Tuning a nanobody against a DUF1330 protein

The target is a DUF1330 domain-containing protein from Cytophagales.

Target sequence: MPPTQVYYTLLVYIREGQESIYQDYENKVLPLLPKYKGKLELRLKNSITSPNHPDEIHVVSFPTIADFEAYRNDPKRLSLARLFEASVAKAVLIQGIKVDSESSG

Starting nanobody, numbered sequentially along the chain: QVQLVESGGGLVQAGGSLRLSCAASGSINSKNEMGWYRQAPGKQRELVAAIIGEGGIIYADSVKGRFTISRDNAKNTVYLQMNSLKPGDTAVYYCNLLIDNGLFFDSYWGQGTQVTVSS

Predicted complex (target, then binder):
């Protein structure tokens, strides 16, 4: 059977007033994805303000879990941890696989 | 679970020295960032020093040459050697650990230890 890509959904809750630092973080970390065969599949910004909803939702894919693990251990990515801490109040990461609508039965 | 316990704070005369320690419960990865922040009354918490990645070290400009951060991975402990202390170094000092959890980092903080530098 062909290998199944892995998908990671990140729910991001940005600290009040820290949007610009968050964007700086993302502008630096997202370009690292292709080095590890990663792809930003979707990036959504919450269009309706609610204190209980994430501010951004990202979907990222990798061909294998090993590729994801290589990305997470990238030294440049790890060096950006303080920008993340300064800008993000909470994050939730969900690992999954893509479900084909034809196979939903 | 990770818990951080700071020690080594106290009252010291200007020009003196203190050594802060922060012991982490559980196993920490040498690639996890550990560092020290401080917060003086009425001020925002600020970075003092951090050990990042594969041994990179960052210091705030205000402490360069006076403070030294180090880590003993066998003891899960980070240290801050503070020399040539000035009254402006008076603050609560907090240990921080950033654990990588994939696409994001979790932050852990100690309870803080008071450093007071008298003139």
């Amino acid at each position: 059977m062909p290998p199944t890509q892995v998908y990671y959904t990140l729910l991001v809750y940005i600290r009040e007033g820290q949007e610009s630092i968050y964007q700086d973080y993302e502008n630096k970390v997202l370009p690292l994805l292709p080095k590890y065969k990663g792809k930003l599949e979707l990036r959504l910004k919450n269009s309706i303000t609610s204190p209980n909803h994430p501010d951004e939702i990202h979907v990222v894919s990798f061909p294998t879990i090993a590729d994801f693990e290589a990305y997470r251990n990238d030294p440049k990515r790890l060096s950006l941890a303080r920008l993340f801490e300064a800008s993000v109040a909470k994050a939730v990461l969900i690992q999954g696989i893509k479900v084909d609508s034809e196979s939903s039965g | 679970q990770v818990q951080l316990v700071e020690s080594g704070g106290g009252l010291v005369q200007a020009g003196g020295s203190l050594r802060l320690s922060c012991a982490a419960s559980g196993s920490i990865n040498s690639k996890n960032e550990m560092g020290w922040y401080r917060q003086a009354p009425g001020k925002q918490r600020e970075l003092v020093a951090a050990i990042i990645g594969e041994g990179g070290i960052i210091y705030a400009d205000s402490v360069k040459g006076r403070f030294t951060i180090s880590r003993d991975n066998a003891k899960n402990t980070v240290y801050l050697q503070m020399n040539s202390l000035k009254p402006g170094d008076t603050a609560v000092y907090y240990c921080n650990l950033l654990i990588d959890n994939g696409l994001f980092f979790d932050s852990y903080w100690g309870q803080g230890t008071q450093v007071t530098v008298s003139s």

Every structure and outcome here is a computer prediction, and none is a laboratory measurement.

The first candidate, N29F + F104Y, leaves predicted affinity about where it was. Binder position 29, in the CDR1 loop, makes no lasting contact with either side chain. At position 104, in CDR3, tyrosine lies against the target's L10, F84, A91 and L93 just as phenylalanine does, so this hydrophobic patch appears to accept either ring. The starting design remains the reference, the best design so far and the one to which new swaps are made.

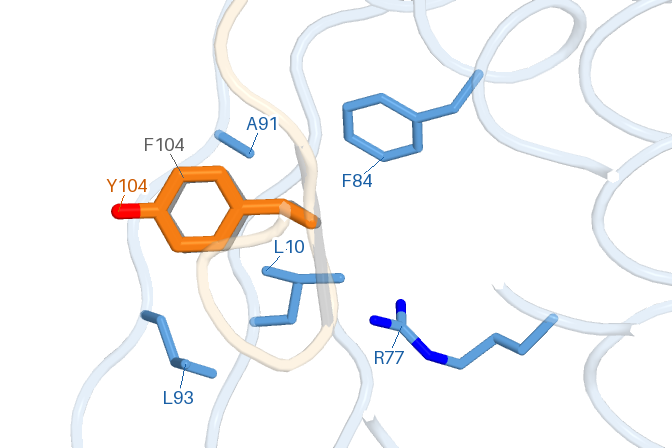
F104Y beside target L10, F84, A91 and L93, with the old side chain in gray, the new one in orange and target residues in blue. Throughout, dashed lines are the polar contacts of just the one model drawn; only those that persist from model to model count as bonds in the text.

N101R + F105W is a better predicted binder and becomes the reference. Both swaps are in CDR3. Position 101 only grazes the target's R72 and L93, before and after. At 105, the larger tryptophan keeps phenylalanine's contacts with target R77, A81 and F84, gives up L78 and reaches Y25. The binder's K31 and D100 also lose touch with target L78. A broader ring may fill this spot more fully, though the two swaps are not tested apart.

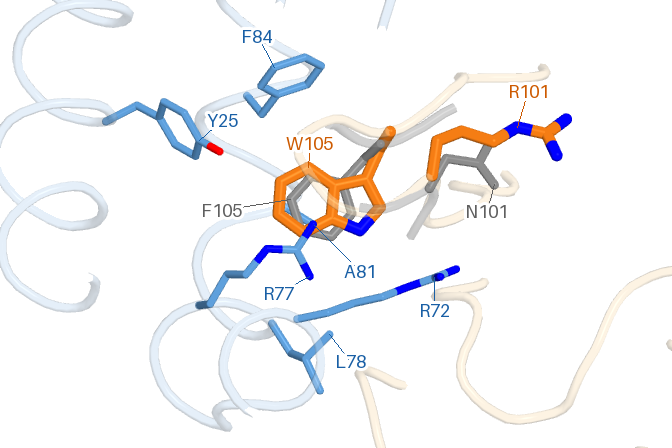
F105W and N101R with target Y25, R72, R77, L78, A81 and F84.

With L98Y + F104Y, predicted affinity decreases sharply. In the reference, L98 in CDR3 rests against the target's helical A81, R82 and E85, while F104 occupies its hydrophobic patch. The candidate cannot be placed reliably on the target, so there are no new contacts to read. Since F104Y was tolerated earlier, suspicion falls on L98Y, whose ring may be too bulky to fit against the helix.

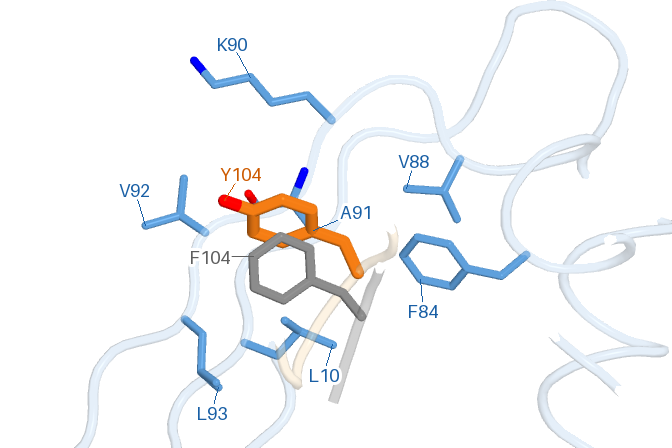
F104Y laid onto the earlier design's pose, near target L10, F84, A91 and L93.

E33A + L103S is a much poorer predicted binder. The reference's E33, in CDR1, forms a salt bridge with target R82, and its L103, in CDR3, nestles among target Y8, L10, F68, Y71 and L93. Alanine removes the charge, and serine offers a small polar group to a greasy pocket. Either loss could matter, and the prediction settles on no trustworthy arrangement.

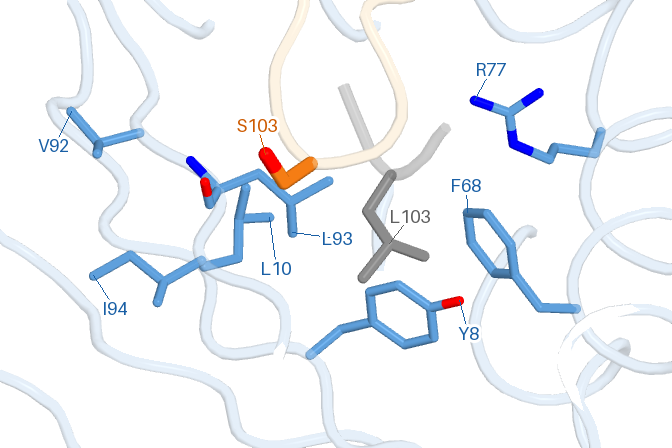
L103S laid onto the earlier design's pose, near target Y8, L10, F68 and L93.

Predicted affinity also falls steeply for E33L + F104D, again with no dependable placement. Leucine cannot make the salt bridge to target R82. Aspartate replaces the ring that lay against target L10, F84, A91 and L93, and burying a charge among such nonpolar side chains is usually costly.

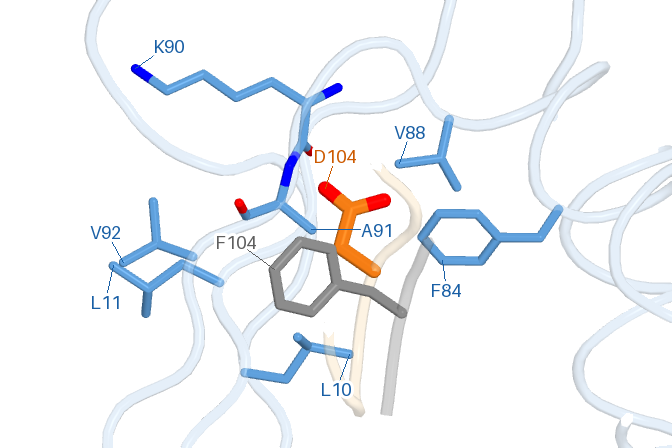
F104D laid onto the earlier design's pose, near target L10, F84 and A91.

E33M + L103Y gives a far poorer predicted binder, whose position on the target is uncertain. Methionine has no charge to pair with target R82. Tyrosine keeps position 103 largely hydrophobic, but it is bigger and stiffer than leucine and may crowd the pocket by target F68 and Y71. The cost of each swap cannot be separated.

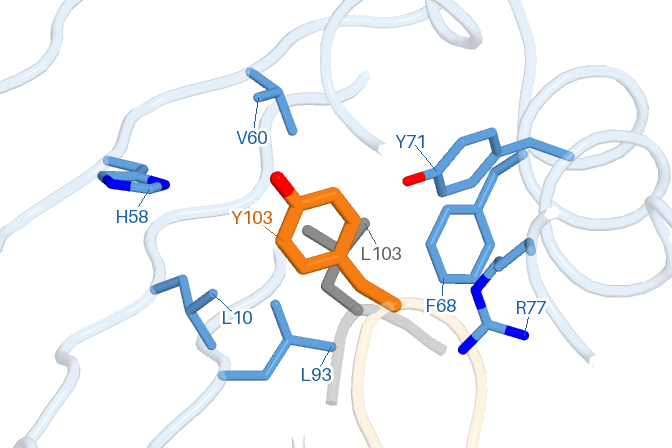
L103Y with target L10, V60, F68, Y71 and L93.

For I58V + S107H, predicted affinity decreases greatly. I58, in CDR2, only brushes target R82 in the reference, whereas S107, in CDR3, sits against target E85 and hydrogen bonds to it. No reliable complex emerges for the candidate. Fitting a histidine ring where a small serine sat seems more disruptive than trimming a peripheral isoleucine, but that is an inference.

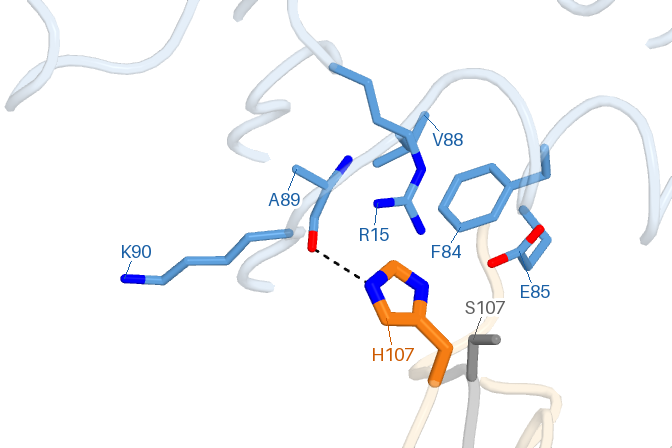
S107H with target F84, E85, V88 and A89.

D100N + F104Y is a much better predicted binder, and both swaps are carried forward. In CDR3, D100 formed salt bridges with the target's R72 and R77. Neutral asparagine gives those up but stays against R72 and keeps its own backbone hydrogen bond to that residue. It also hydrogen bonds to the backbone of target R72 and to N73 and R77. An amide can both donate and accept hydrogen bonds, which may suit this site better than a carboxylate that only accepts them.

Y104 keeps the hydrophobic patch and adds a backbone hydrogen bond to target R77. The binder's K31 now meets target N73, and its L103 gains target V60 while losing F68. The earlier neutral result with F104Y points toward D100N, but the loop has changed since then, so neither swap can take sole credit.

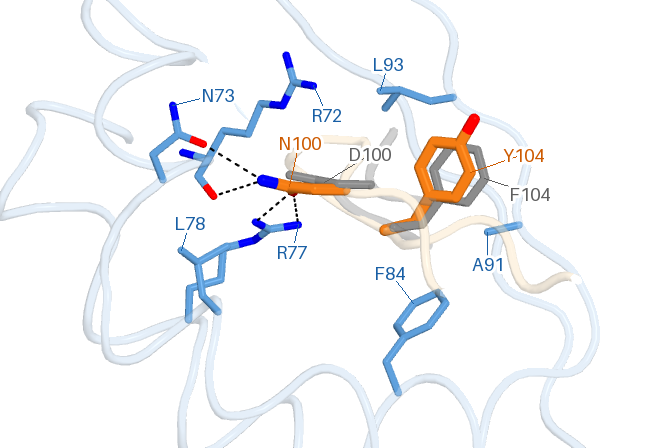
F104Y and D100N with target R72, N73, R77, F84, A91 and L93.

E33H + I58K lowers predicted affinity by a wide margin. Histidine trades the salt bridge with target R82 for contact with L78 and A81 and a hydrogen bond to the L78 backbone. Lysine at 58 finds no steady partner. The hydrogen bonds from binder N100 to target N73 and from binder Y104 to target R77 also disappear. Removing a negative charge and adding a positive one plausibly sits badly with this arginine-rich surface.

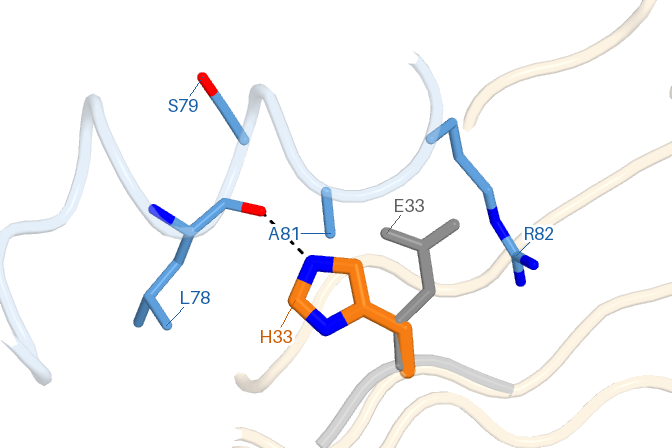
E33H with target L78, S79, A81 and R82.

E33D + L103I is a much poorer predicted binder, conservative as both swaps are. The shorter aspartate keeps the salt bridge to target R82 but leans on A81 instead. Isoleucine, which branches closer to the backbone, retains target Y8 and exchanges V60, Y71 and L93 for L10 and F68. The binder's Y37 and A50 gain contact with target R82, but its K31 and N100 lose target N73, and its W109 loses a hydrogen bond to target E85. Matching charge and hydrophobicity appears insufficient when shape changes.

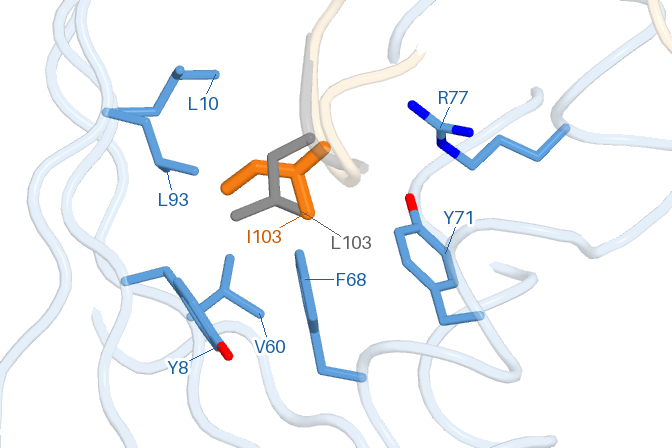
L103I with target Y8, L10, V60, F68, Y71 and L93.

With I58P + S107G, predicted affinity decreases. Proline makes fuller contact with target R82 than isoleucine did, but glycine has no hydroxyl to bond with target E85 and hardly reaches it. The binder's W109 also stops resting against that glutamate. Both candidates that replace S107 fare badly, which suggests the serine is useful, although both also alter position 58.

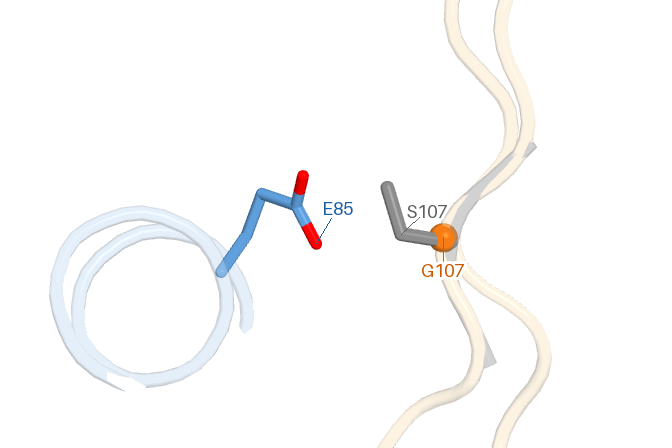
S107G beside target E85.

N100I + Y104H is a far poorer predicted binder. Isoleucine's side chain cannot hydrogen bond, and the network with target R72, N73 and R77 gives way to a contact with A81. Histidine, smaller and more polar than tyrosine, keeps no hold on the hydrophobic patch. The nanobody shifts on the target, and its E33 loses the salt bridge to target R82, as might be expected when CDR3 loses its anchors.

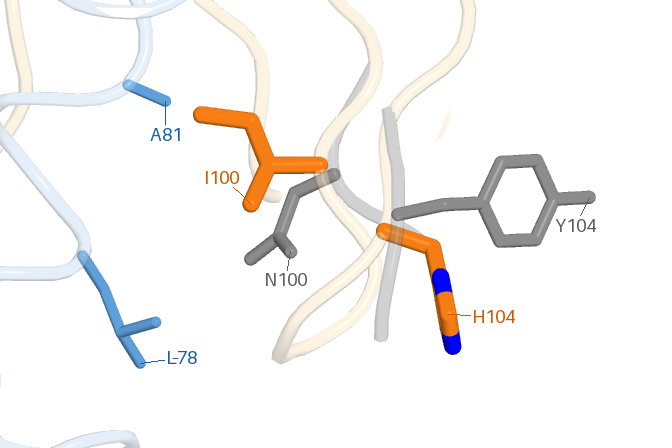
N100I and Y104H with target L78 and A81, the old binder laid onto the new pose.

Predicted affinity decreases with K31H + E33V, both in CDR1. Histidine lies against target N73 as lysine did. Valine touches target A81 but gives up the contact and salt bridge with R82. Binder W105 gains a hydrogen bond to target Y25, while binder Y104 loses its backbone bond to target R77. The lost pairing with R82 is a plausible cause, though it is not isolated.

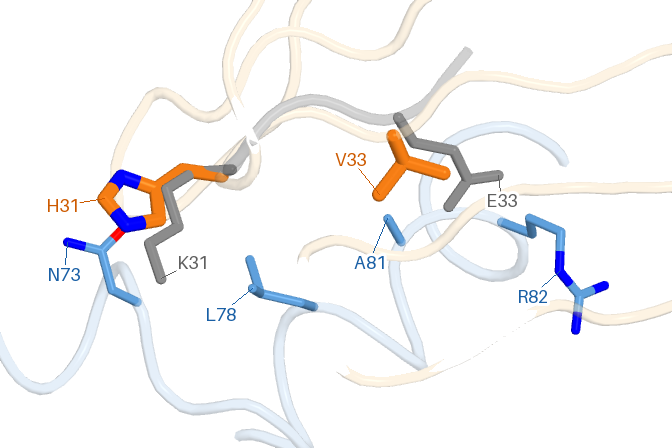
E33V and K31H with target N73, L78, A81 and R82.

M34P + I52S increases predicted affinity and becomes the reference. M34, in CDR1, had no stable contact, whereas proline's backbone accepts a hydrogen bond from target R82. In CDR2, I52 rested on target S79, and the smaller serine only skims L78 and S79. More of the binder gathers around target R82: the E33 backbone and framework Y37 hydrogen bond to it, and A50 lies against it. This may outweigh the loss of E33's salt bridge and of binder W109's contacts with target E85. Proline could be shaping its loop, or serine making room.

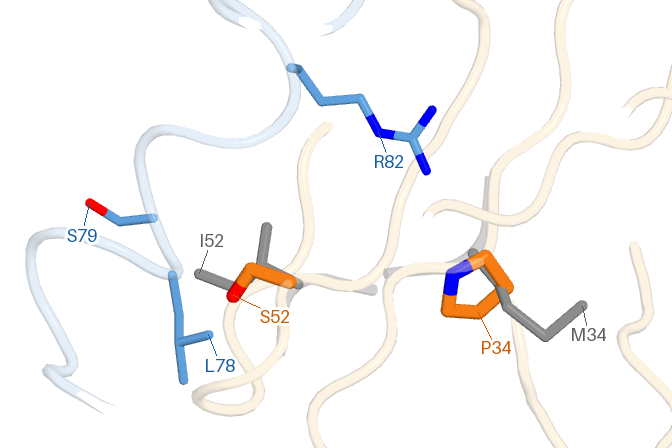
I52S and M34P with target L78, S79 and R82.

N96Q + N100Q is a much poorer predicted binder. Each swap lengthens a CDR3 amide by one carbon. Q96 keeps the hydrogen bond to target R82 and adds another to E85. Q100 still touches target R72 and bonds to R77, but loses the hydrogen bonds with R72 and N73. Nearby, binder G102 loses its backbone bond to target R77 as binder L103 gains one, and L103 leaves target Y8. The network at 100 seems to depend on asparagine's shorter reach.

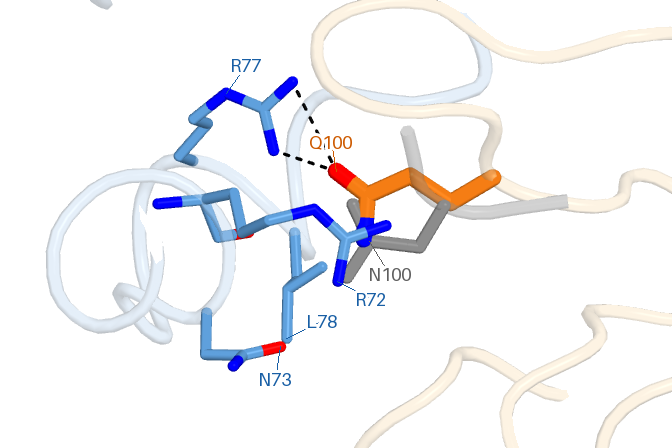
N100Q with target R72, N73, R77 and L78.

L98M + G102S brings a large decrease in predicted affinity. Methionine keeps leucine's contacts with target A81 and E85 but loses R82. Serine at 102, also in CDR3, keeps the backbone bond to target R77 and adds contact with F68 and L93. These changes do not readily explain so large a drop. One possibility is that the loop needs a backbone shape that glycine adopts more easily.

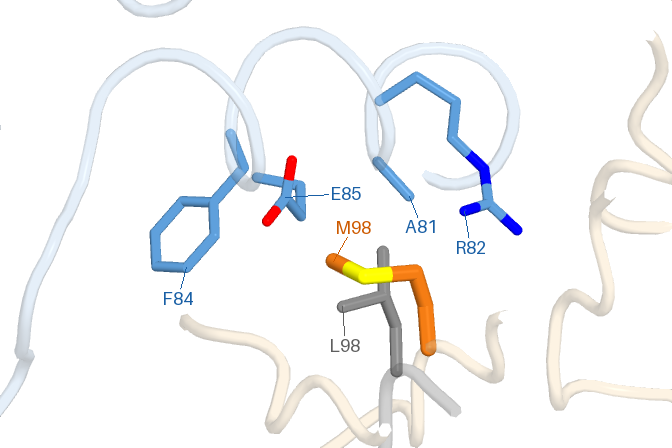
L98M with target A81, R82, F84 and E85.

The best design overall carries M34P + I52S + D100N + N101R + F104Y + F105W. It is a far better predicted binder than the start, and its interface is modelled with confidence.

Final sequence: QVQLVESGGGLVQAGGSLRLSCAASGSINSKNEPGWYRQAPGKQRELVAAISGEGGIIYADSVKGRFTISRDNAKNTVYLQMNSLKPGDTAVYYCNLLINRGLYWDSYWGQGTQVTVSS

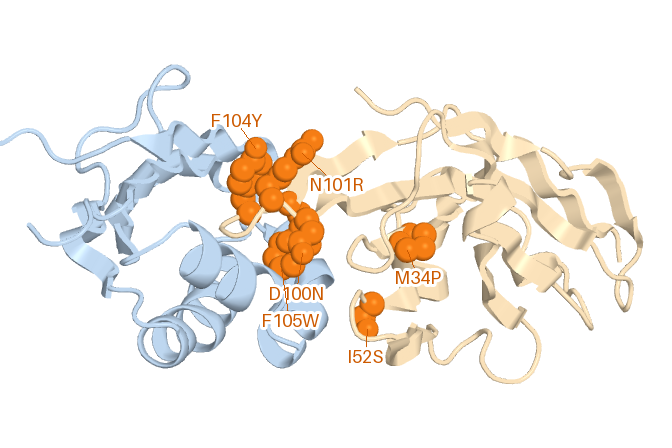
The whole final complex, with the target in pale blue, the binder in pale orange and side chains that differ from the start as orange spheres.

The predictions favor a binder whose CDR3 covers the target's hydrophobic surface with well-fitted side chains. That means leucine at 103 among target Y8, V60, F68, Y71 and L93, tyrosine or phenylalanine at 104 against target L10, F84, A91 and L93, and tryptophan at 105 along target R77, L78, A81 and F84. Beside them, they favor asparagine at 100 to hydrogen bond with target R72, N73 and R77, and glycine at 102. Binder R101 arrives together with W105 but has little contact of its own.

The other focus is target R82, which the best design surrounds with hydrogen bonds from Y37, N96 and the backbones of E33 and P34, and with nonpolar contact from L47, A50 and L98. A small serine at binder position 107 bonds to target E85. Every candidate that replaces binder E33 is a poorer predicted binder, so glutamate is the safer choice, even though its salt bridge is absent from the final model.

Because the swaps come in pairs, what to avoid is also an inference. The predictions disfavor charged or small polar residues at binder positions 103 and 104, a differently shaped side chain at 98 or 103, a longer or nonpolar one at 100, and the loss of G102 or S107. Even swaps within a chemical family can cost much predicted affinity, so length and shape deserve as much attention here as charge.